# Single replacements in a nanobody directed at a Colwellia PDZ protein

The target is a PDZ domain-containing protein from an unclassified Colwellia, and the sequence used may represent just one domain of it.

Target sequence: MQYRKKLVILLFVLFSVNSFAGDKKIKIGVTWDYTASGFFSPEVDELIVNKVIANSPAEKAGLKVGDKVLSLEGCNIPGCPASKVKGYLKSDSGTELHLVIENNKGVVENLMITVG

The binder is a nanobody (VHH) of 125 residues, numbered sequentially along the chain and not by an antibody scheme.

Starting nanobody: QVQLVESGGGSVQAGGSLRLSCAASGSISSIVLMGWFRQAPGKEREGVAALRWSDGSTYYANSVKGRFTVSLDNAKNTVYLQMNSLKPEDTALYYCAAAVGIGVSPRGGDWYDYWGQGTQVTVSA

Predicted structure:
């Protein structure tokens, strides 16, 4: 997504702030790039960090833009049901989520994110 | 938030046709999949047809292939289910459902995040 517009988008944002209200729902503080296969019970093929919100649980855990999730709570990607991925990402506050990621240098890391 | 409102249900004799509509409103730019599901009394809800919002690709349960067609009118944000050659076995409460992208879902555990109220389809012999 290109930077929005200049002054026009700024004015529009003041009237409609739904896209900016995302920090009210900061469970872990990540937006995702992902692909999934299937229609009634899709499985996640790829899950990649698109953005990390400042001061979020994800940032504190060391998650970086471009990190590729290989496993979430032991559910391997590709292949993890999308319903499980959504469920883990919506865990209650205080839940520790265990991720295995591959960073942009190809190094596999284990991370723990405490849901906010 | 996404709101879904179904319409077009009714009674028809076997062999007849009905078209269901599902009007979507709210944060519809977040929708990635739309699905039609149905539930007959005493049975579990089952998938009937689905459509990927981005490219219009479709998928059908084997029991309805060749008889049902799902389509999208982007201008009206409305998904249709055209049901032809209806059979008594198609009698059910039909639901429209929408899945939003990962990371914007308001619910955990379920792929389809938003559901309509349902519209009844009754097919008499």
């Amino acid at each position: 997504m290109q930077y929005r517009k200049k002054l026009v988008i700024l004015l529009f944002v003041l009237f409609s702030v739904n896209s900016f209200a995302g920090d009210k729902k900061i469970k872990i503080g990540v937006t995702w790039d992902y692909t999934a296969s299937g229609f009634f019970s899709p499985e996640v093929d790829e899950l990649i960090v698109n953005k990390v919100i400042a001061n979020s649980p994800a940032e504190k855990a060391g998650l970086k833009v471009g990190d590729k999730v290989l496993s979430l709570e032991g559910c391997n990607i590709p292949g993890c049901p999308a319903s499980k991925v959504k469920g883990y990402l919506k865990s209650d506050s205080g839940t520790e989520l265990h991720l295995v990621i591959e960073n942009n240098k190809g190094v596999v890391e284990n991370l723990m994110i405490t849901v906010g | 938030q996404v709101q879904l409102v179904e319409s077009g249900g009714g009674s028809v004799q076997a062999g007849g046709s009905l078209r269901l509509s599902c009007a979507a409103s709210g944060s519809i730019s977040s929708i990635v999949l739309m699905g039609w599901f149905r539930q007959a009394p005493g049975k579990e809800r089952e998938g009937v047809a689905a459509l990927r919002w981005s490219d219009g690709s479709t998928y059908y349960a084997n029991s309805v292939k060749g008889r049902f067609t799902v389509s999208l009118d982007n201008a009206k944000n409305t998904v249709y289910l055209q049901m032809n050659s209806l059979k008594p076995e198609d009698t059910a409460l039909y639901y429209c459902a929408a899945a939003v992208g990962i990371g914007v879902s308001p619910r955990g555990g379920d792929w389809y995040d938003y559901w309509g109220q349902g519209t009844q389809v009754t097919v008499s012999a």

The site on the target combines a loop (G38, F39, F40 and P42), strand residues (W32, Y34, V44 and L47) and a helical stretch (A82, S83, V85, K86, G87, L89 and K90). In the starting design, the nanobody's CDR1, CDR2 and framework residue F37 meet the target loop, while CDR3 reaches across all three regions.

All structures and effects on binding described here are computed from predictions of the interface, and none is measured. Each step makes one replacement in the best design so far and is compared with that design.

## 1. G101P

G101P in CDR3 is predicted to stabilize the complex. The glycine only grazes target Y34, whereas the proline ring rests against it. Proline adds nonpolar surface and restricts the backbone, either of which could help hold the loop beside the aromatic ring. The replacement is carried forward.

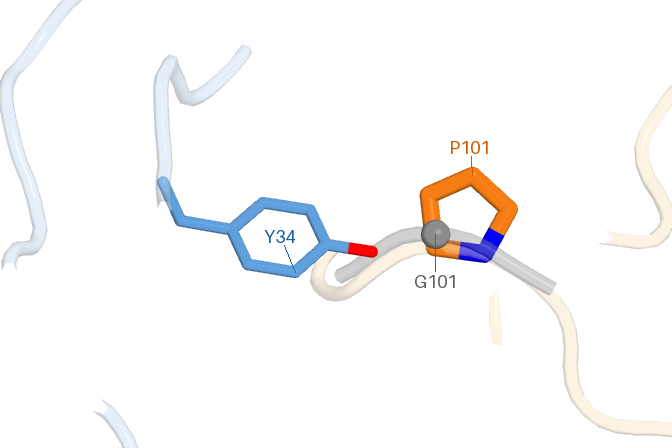
G101P beside target Y34, with the old side chain in gray, the new one in orange and the target's residues in blue. Only one of the repeated predictions is pictured each time, with dashes for its possible hydrogen bonds; the description keeps to bonds found in a majority of the models.

## 2. A99W

With A99W, predicted binding is much weaker. This CDR3 alanine makes only marginal contact with target K86, and with tryptophan in its place the nanobody cannot be positioned reliably. There may be too little room for an indole near the base of the loop. A99 is retained.

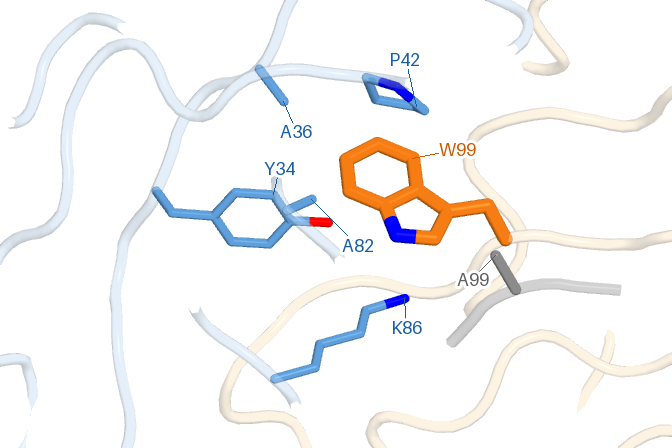
A99W with target Y34, A36, P42, A82 and K86.

## 3. S105L

S105L is predicted to impair binding. The CDR3 serine lies against target K86 and makes a backbone hydrogen bond to K90. Leucine instead contacts target K25 and K90 in an altered binding orientation, and a backbone hydrogen bond to K90 now comes from nanobody G108. The larger, nonpolar side chain seems to fit poorly beside the helix, so serine stays.

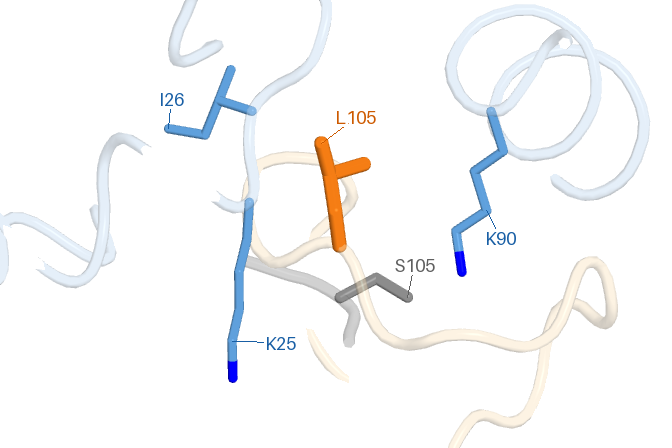
S105L with target K25, I26 and K90, the old binder overlaid on the new pose.

## 4. D110Y

Computed binding goes down sharply with D110Y. The aspartate sits in CDR3 at the edge of the interface, brushing target S83 and K86. The tyrosine variant yields no dependable binding arrangement, so any explanation is tentative, but a large ring may crowd the helix. The replacement is dropped.

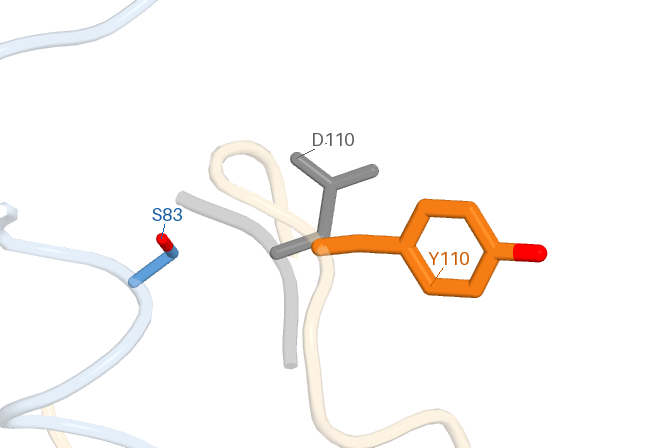
D110Y near target S83, the variant overlaid on the earlier design's pose.

## 5. A50V

The A50V variant is predicted to bind more tightly. Position 50, in CDR2, contacts target F39 and F40 both before and after the change. Since the partners are the same, the likely benefit is that valine's extra methyl groups fill the space beside the phenylalanines more completely. The best design so far now carries G101P/A50V.

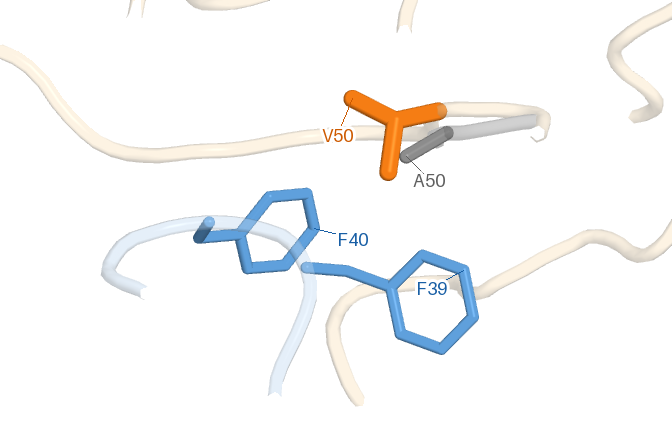
A50V with target F39 and F40.

## 6. G108P

G108P is predicted to destabilize the complex greatly. The CDR3 glycine skims target K86, G87 and K90, and proline keeps only the faint contact with K90. Nanobody I102 gains a backbone hydrogen bond to target Y34, but this does not compensate. Proline may prevent a bend that the loop needs to follow the helix, and it is not adopted.

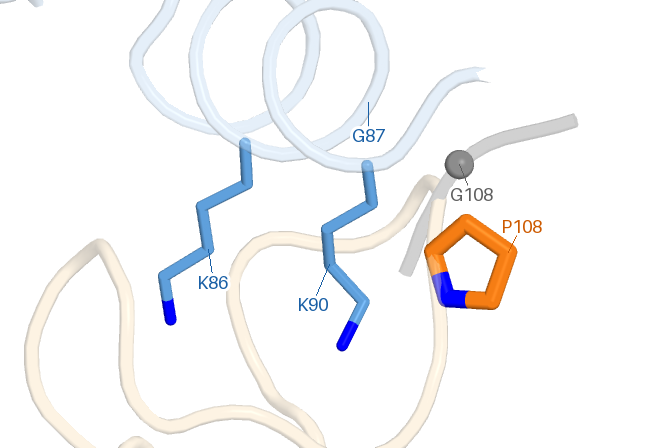
G108P with target K86, G87 and K90.

## 7. G108A

Predicted binding is also far weaker with G108A. Like proline, alanine loses the glycine's light contacts with target K86 and G87 and remains just within reach of K90. That a single methyl group costs so much suggests either very little clearance or a backbone conformation suited to glycine. G108 remains.

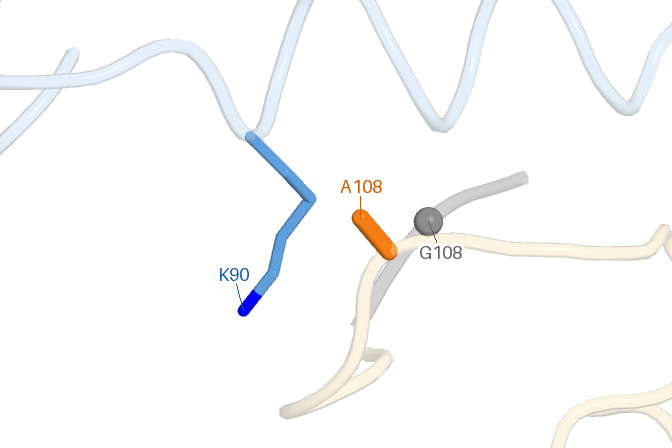
G108A near target K90, the old binder overlaid on the new pose.

## 8. D110G

With D110G, computed binding goes down. Glycine keeps the aspartate's glancing contacts with target S83 and K86 and also approaches K90. Elsewhere in CDR3, W111 gains contact with target S83 and D113 forms a salt bridge with K90, while S105 no longer lies against K86. Removing the side chain may loosen the loop enough to outweigh these gains. Aspartate is kept.

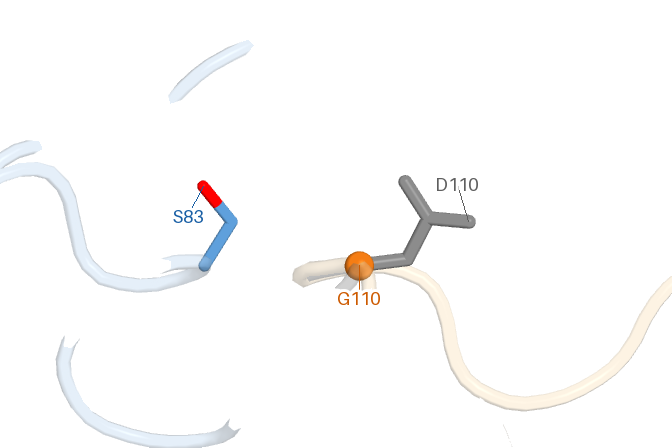
D110G near target S83, the old binder overlaid on the new pose.

## 9. I102F

I102F is predicted to impair binding severely. In the best design so far, this CDR3 isoleucine nestles among target Y34, V85 and K86, between strand and helix. Phenylalanine keeps those partners and reaches L47 as well, but nanobody S105 loses its close contact with K86. The longer, flat side chain may enter the pocket at the expense of the neighboring loop's fit. The replacement is not kept.

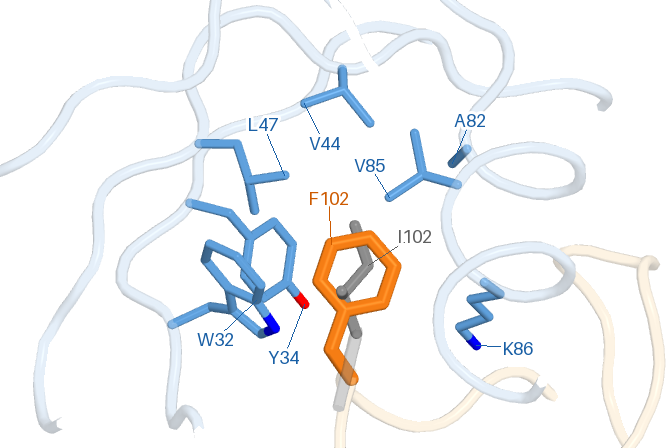
I102F among target W32, Y34, V44, L47, A82, V85 and K86.

## 10. Y59G

The Y59G variant is predicted to bind more weakly. The CDR2 tyrosine lies against target F39 and F40, which glycine scarcely reaches. Losing an aromatic partner for these rings is the likely cause, and Y59 is retained.

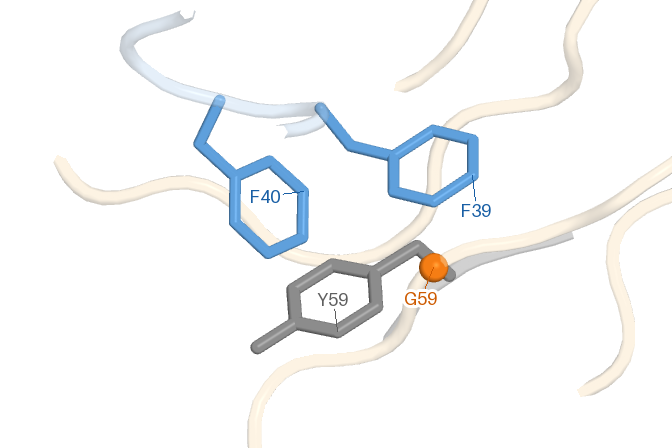
Y59G with target F39 and F40.

## 11. D110A

D110A is predicted to destabilize the complex strongly. The nanobody settles differently on the target, and position 110 trades its light contacts with target S83 and K86 for equally light ones with Y34 and P42. Nanobody R52, Y59 and P101 lose their contacts with target F39, F40 and Y34, respectively. The aspartate's polar group may help set the shape of CDR3, although the contacts do not show why alanine fares worse than glycine. Alanine is set aside.

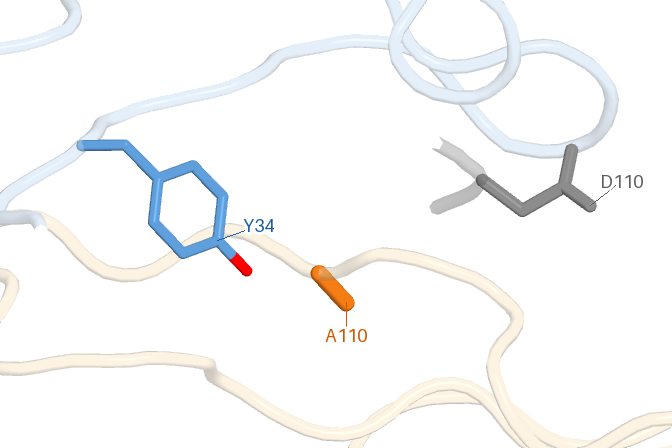
D110A near target Y34, the old binder overlaid on the new pose.

## 12. Y59V

Computed binding falls steeply with Y59V. Valine still contacts target F39 and F40, as tyrosine does, so the contacts alone explain neither the loss nor why it exceeds that with glycine. Both results are consistent with a preference for a broad aromatic face at this CDR2 position. Tyrosine stays.

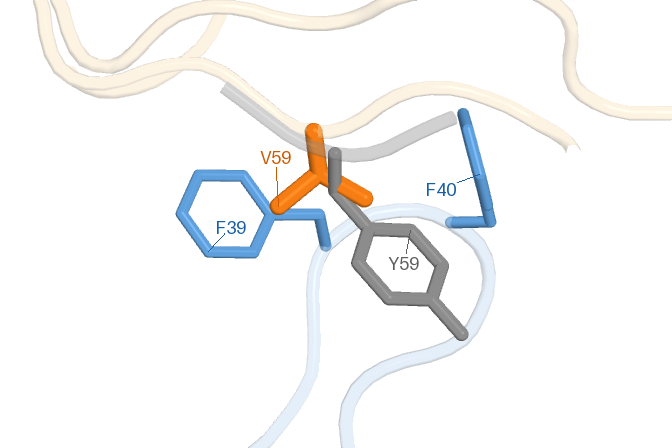
Y59V with target F39 and F40.

## 13. I102K

Predicted binding is much weaker with I102K. The isoleucine's snug position among target Y34, V85 and K86 gives way to a complex with no well-defined arrangement. Lysine would bring a positive charge into a largely nonpolar pocket next to K86, which is probably unfavorable. Taken with I102F, this suggests that both shape and hydrophobicity matter here, and I102 is retained.

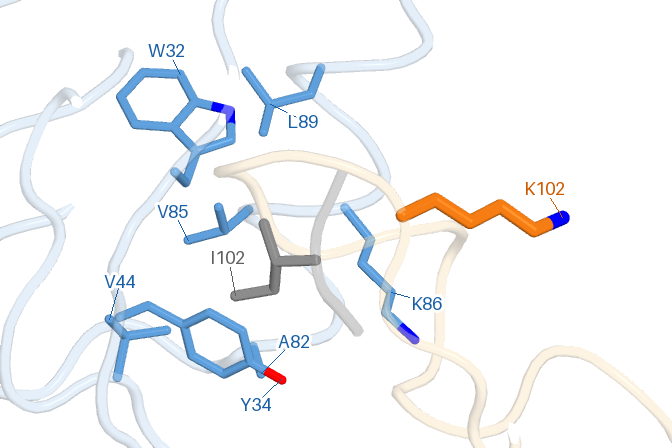
I102K with target W32, Y34, V44, A82, V85, K86 and L89, the variant overlaid on the earlier design's pose.

## 14. D110T

D110T is predicted to improve binding. Threonine makes the same glancing contacts with target S83 and K86 as aspartate, so no new interaction accounts for the gain. A negative charge is evidently unnecessary here despite the nearby lysine. Given the losses with tyrosine, glycine and alanine, a compact polar side chain may best support the loop, with threonine's branching perhaps adding stiffness. The best design so far becomes G101P/A50V/D110T.

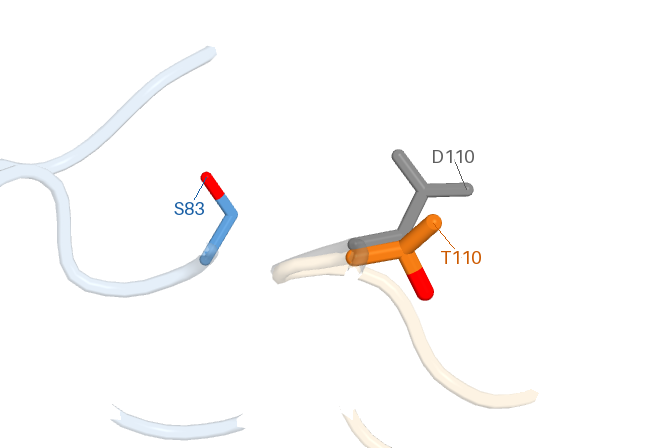
D110T near target S83.

## 15. G108S

The G108S variant is predicted to bind far more weakly. Serine still brushes target K86 and G87 but loses the glycine's slight contact with K90. Proline, alanine and serine all carry a large penalty, which suggests that the absence of a side chain is what suits this CDR3 position. Glycine is kept.

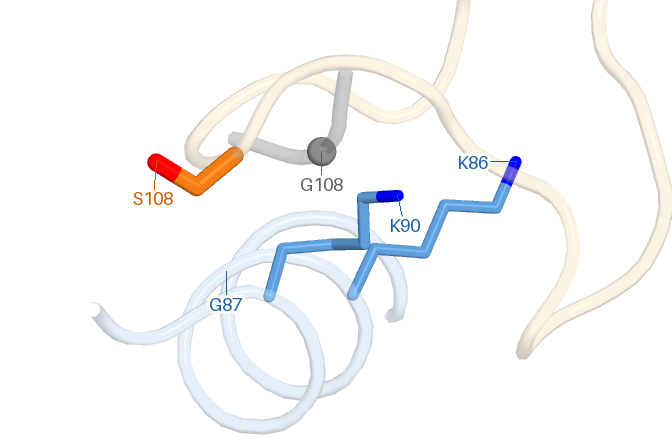
G108S with target K86, G87 and K90.

## 16. P101L

With P101L, computed binding goes down markedly. Proline rests against target Y34, but leucine finds no consistent partner on the target. The nanobody changes orientation, and its I102 loses contact with target V85. The benefit of proline therefore seems to come from its compact ring or backbone restraint, more than from hydrophobicity alone. P101 stays.

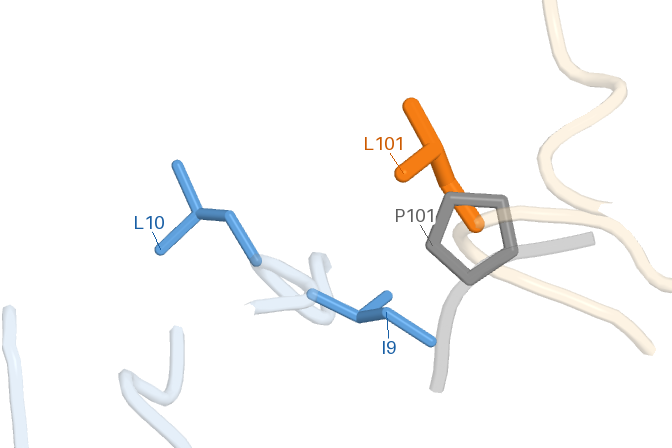
P101L with target I9 and L10, the old binder overlaid on the new pose.

## 17. R107W

R107W is predicted to impair binding greatly. The CDR3 arginine has only a peripheral contact with target K90, yet the tryptophan variant cannot be placed on the target with any certainty. So slight a contact does not explain the loss, though a rigid, bulky ring might disturb the loop where it passes the helix. Arginine is retained.

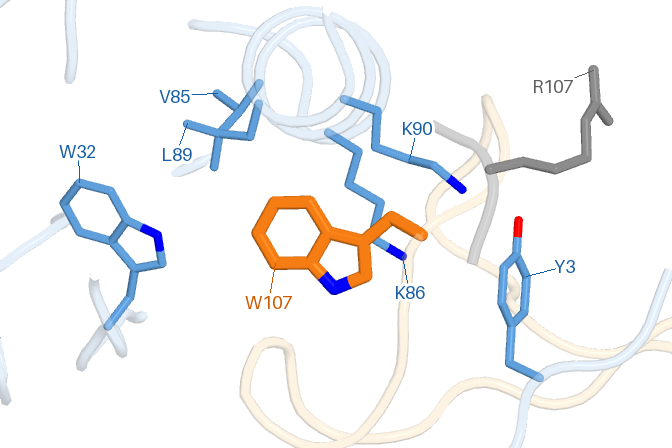
R107W with target Y3, W32, V85, K86, L89 and K90.

## 18. G109N

G109N is predicted to destabilize the complex substantially. The CDR3 glycine skims target S83, K86 and G87, whereas asparagine presses against G87 alone. Nanobody P106 gains a backbone hydrogen bond to target K90, but S105 loses its close contact with K86. Making room for a side chain probably rearranges the loop along the helix. The replacement is not adopted.

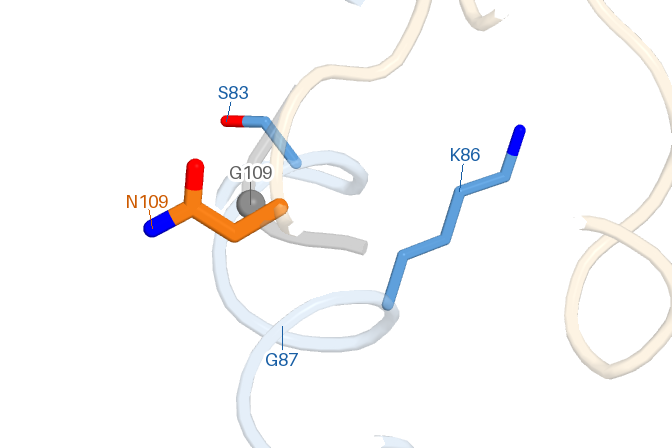
G109N with target S83, K86 and G87, the old binder overlaid on the new pose.

## Final design

The best design overall is A50V/G101P/D110T. Its predicted binding is much stronger than that of the starting nanobody, and its interface is modelled with confidence.

Final nanobody: QVQLVESGGGSVQAGGSLRLSCAASGSISSIVLMGWFRQAPGKEREGVAVLRWSDGSTYYANSVKGRFTVSLDNAKNTVYLQMNSLKPEDTALYYCAAAVPIGVSPRGGTWYDYWGQGTQVTVSA

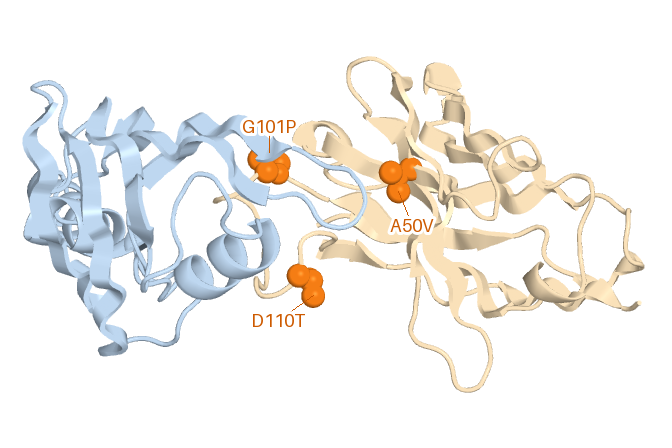
The whole final complex, with the target in pale blue, the binder in pale orange and the side chains that differ from the start as orange spheres.

## What the predictions favor against this target

At the target loop, the predictions favor nonpolar and aromatic surfaces around F39 and F40. Nanobody L33, F37, V50, R52, Y59 and Y112 enclose these rings, and Y112 also forms a hydrogen bond to the backbone of F39. Valine is preferred to alanine at position 50, and tyrosine to glycine or valine at position 59.

Between strand and helix, the preferred side chains are compact and nonpolar: proline at 101 against target Y34, and isoleucine at 102 among W32, Y34, V85 and K86. Nanobody W111 spans target Y34, P42, A82 and K86. K86 is the polar anchor, making hydrogen bonds with the backbone at nanobody V100 and W111 and a salt bridge with D113, while S105 makes a backbone hydrogen bond to target K90. These residues at 100, 111 and 113 were not varied, so their roles rest on the modelled contacts alone.

Along the helix, the predictions favor a mostly small-residue loop, with serine at 105, glycine at 108 and 109, and threonine at 110. They disfavor large aromatics at 99, 102, 107 and 110, leucine at 101 or 105, a positive charge at 102, and every side chain tried in place of the two glycines. A light contact with this target does not imply room to build, and added contacts can accompany weaker predicted binding when CDR3 loses its fit against the helix.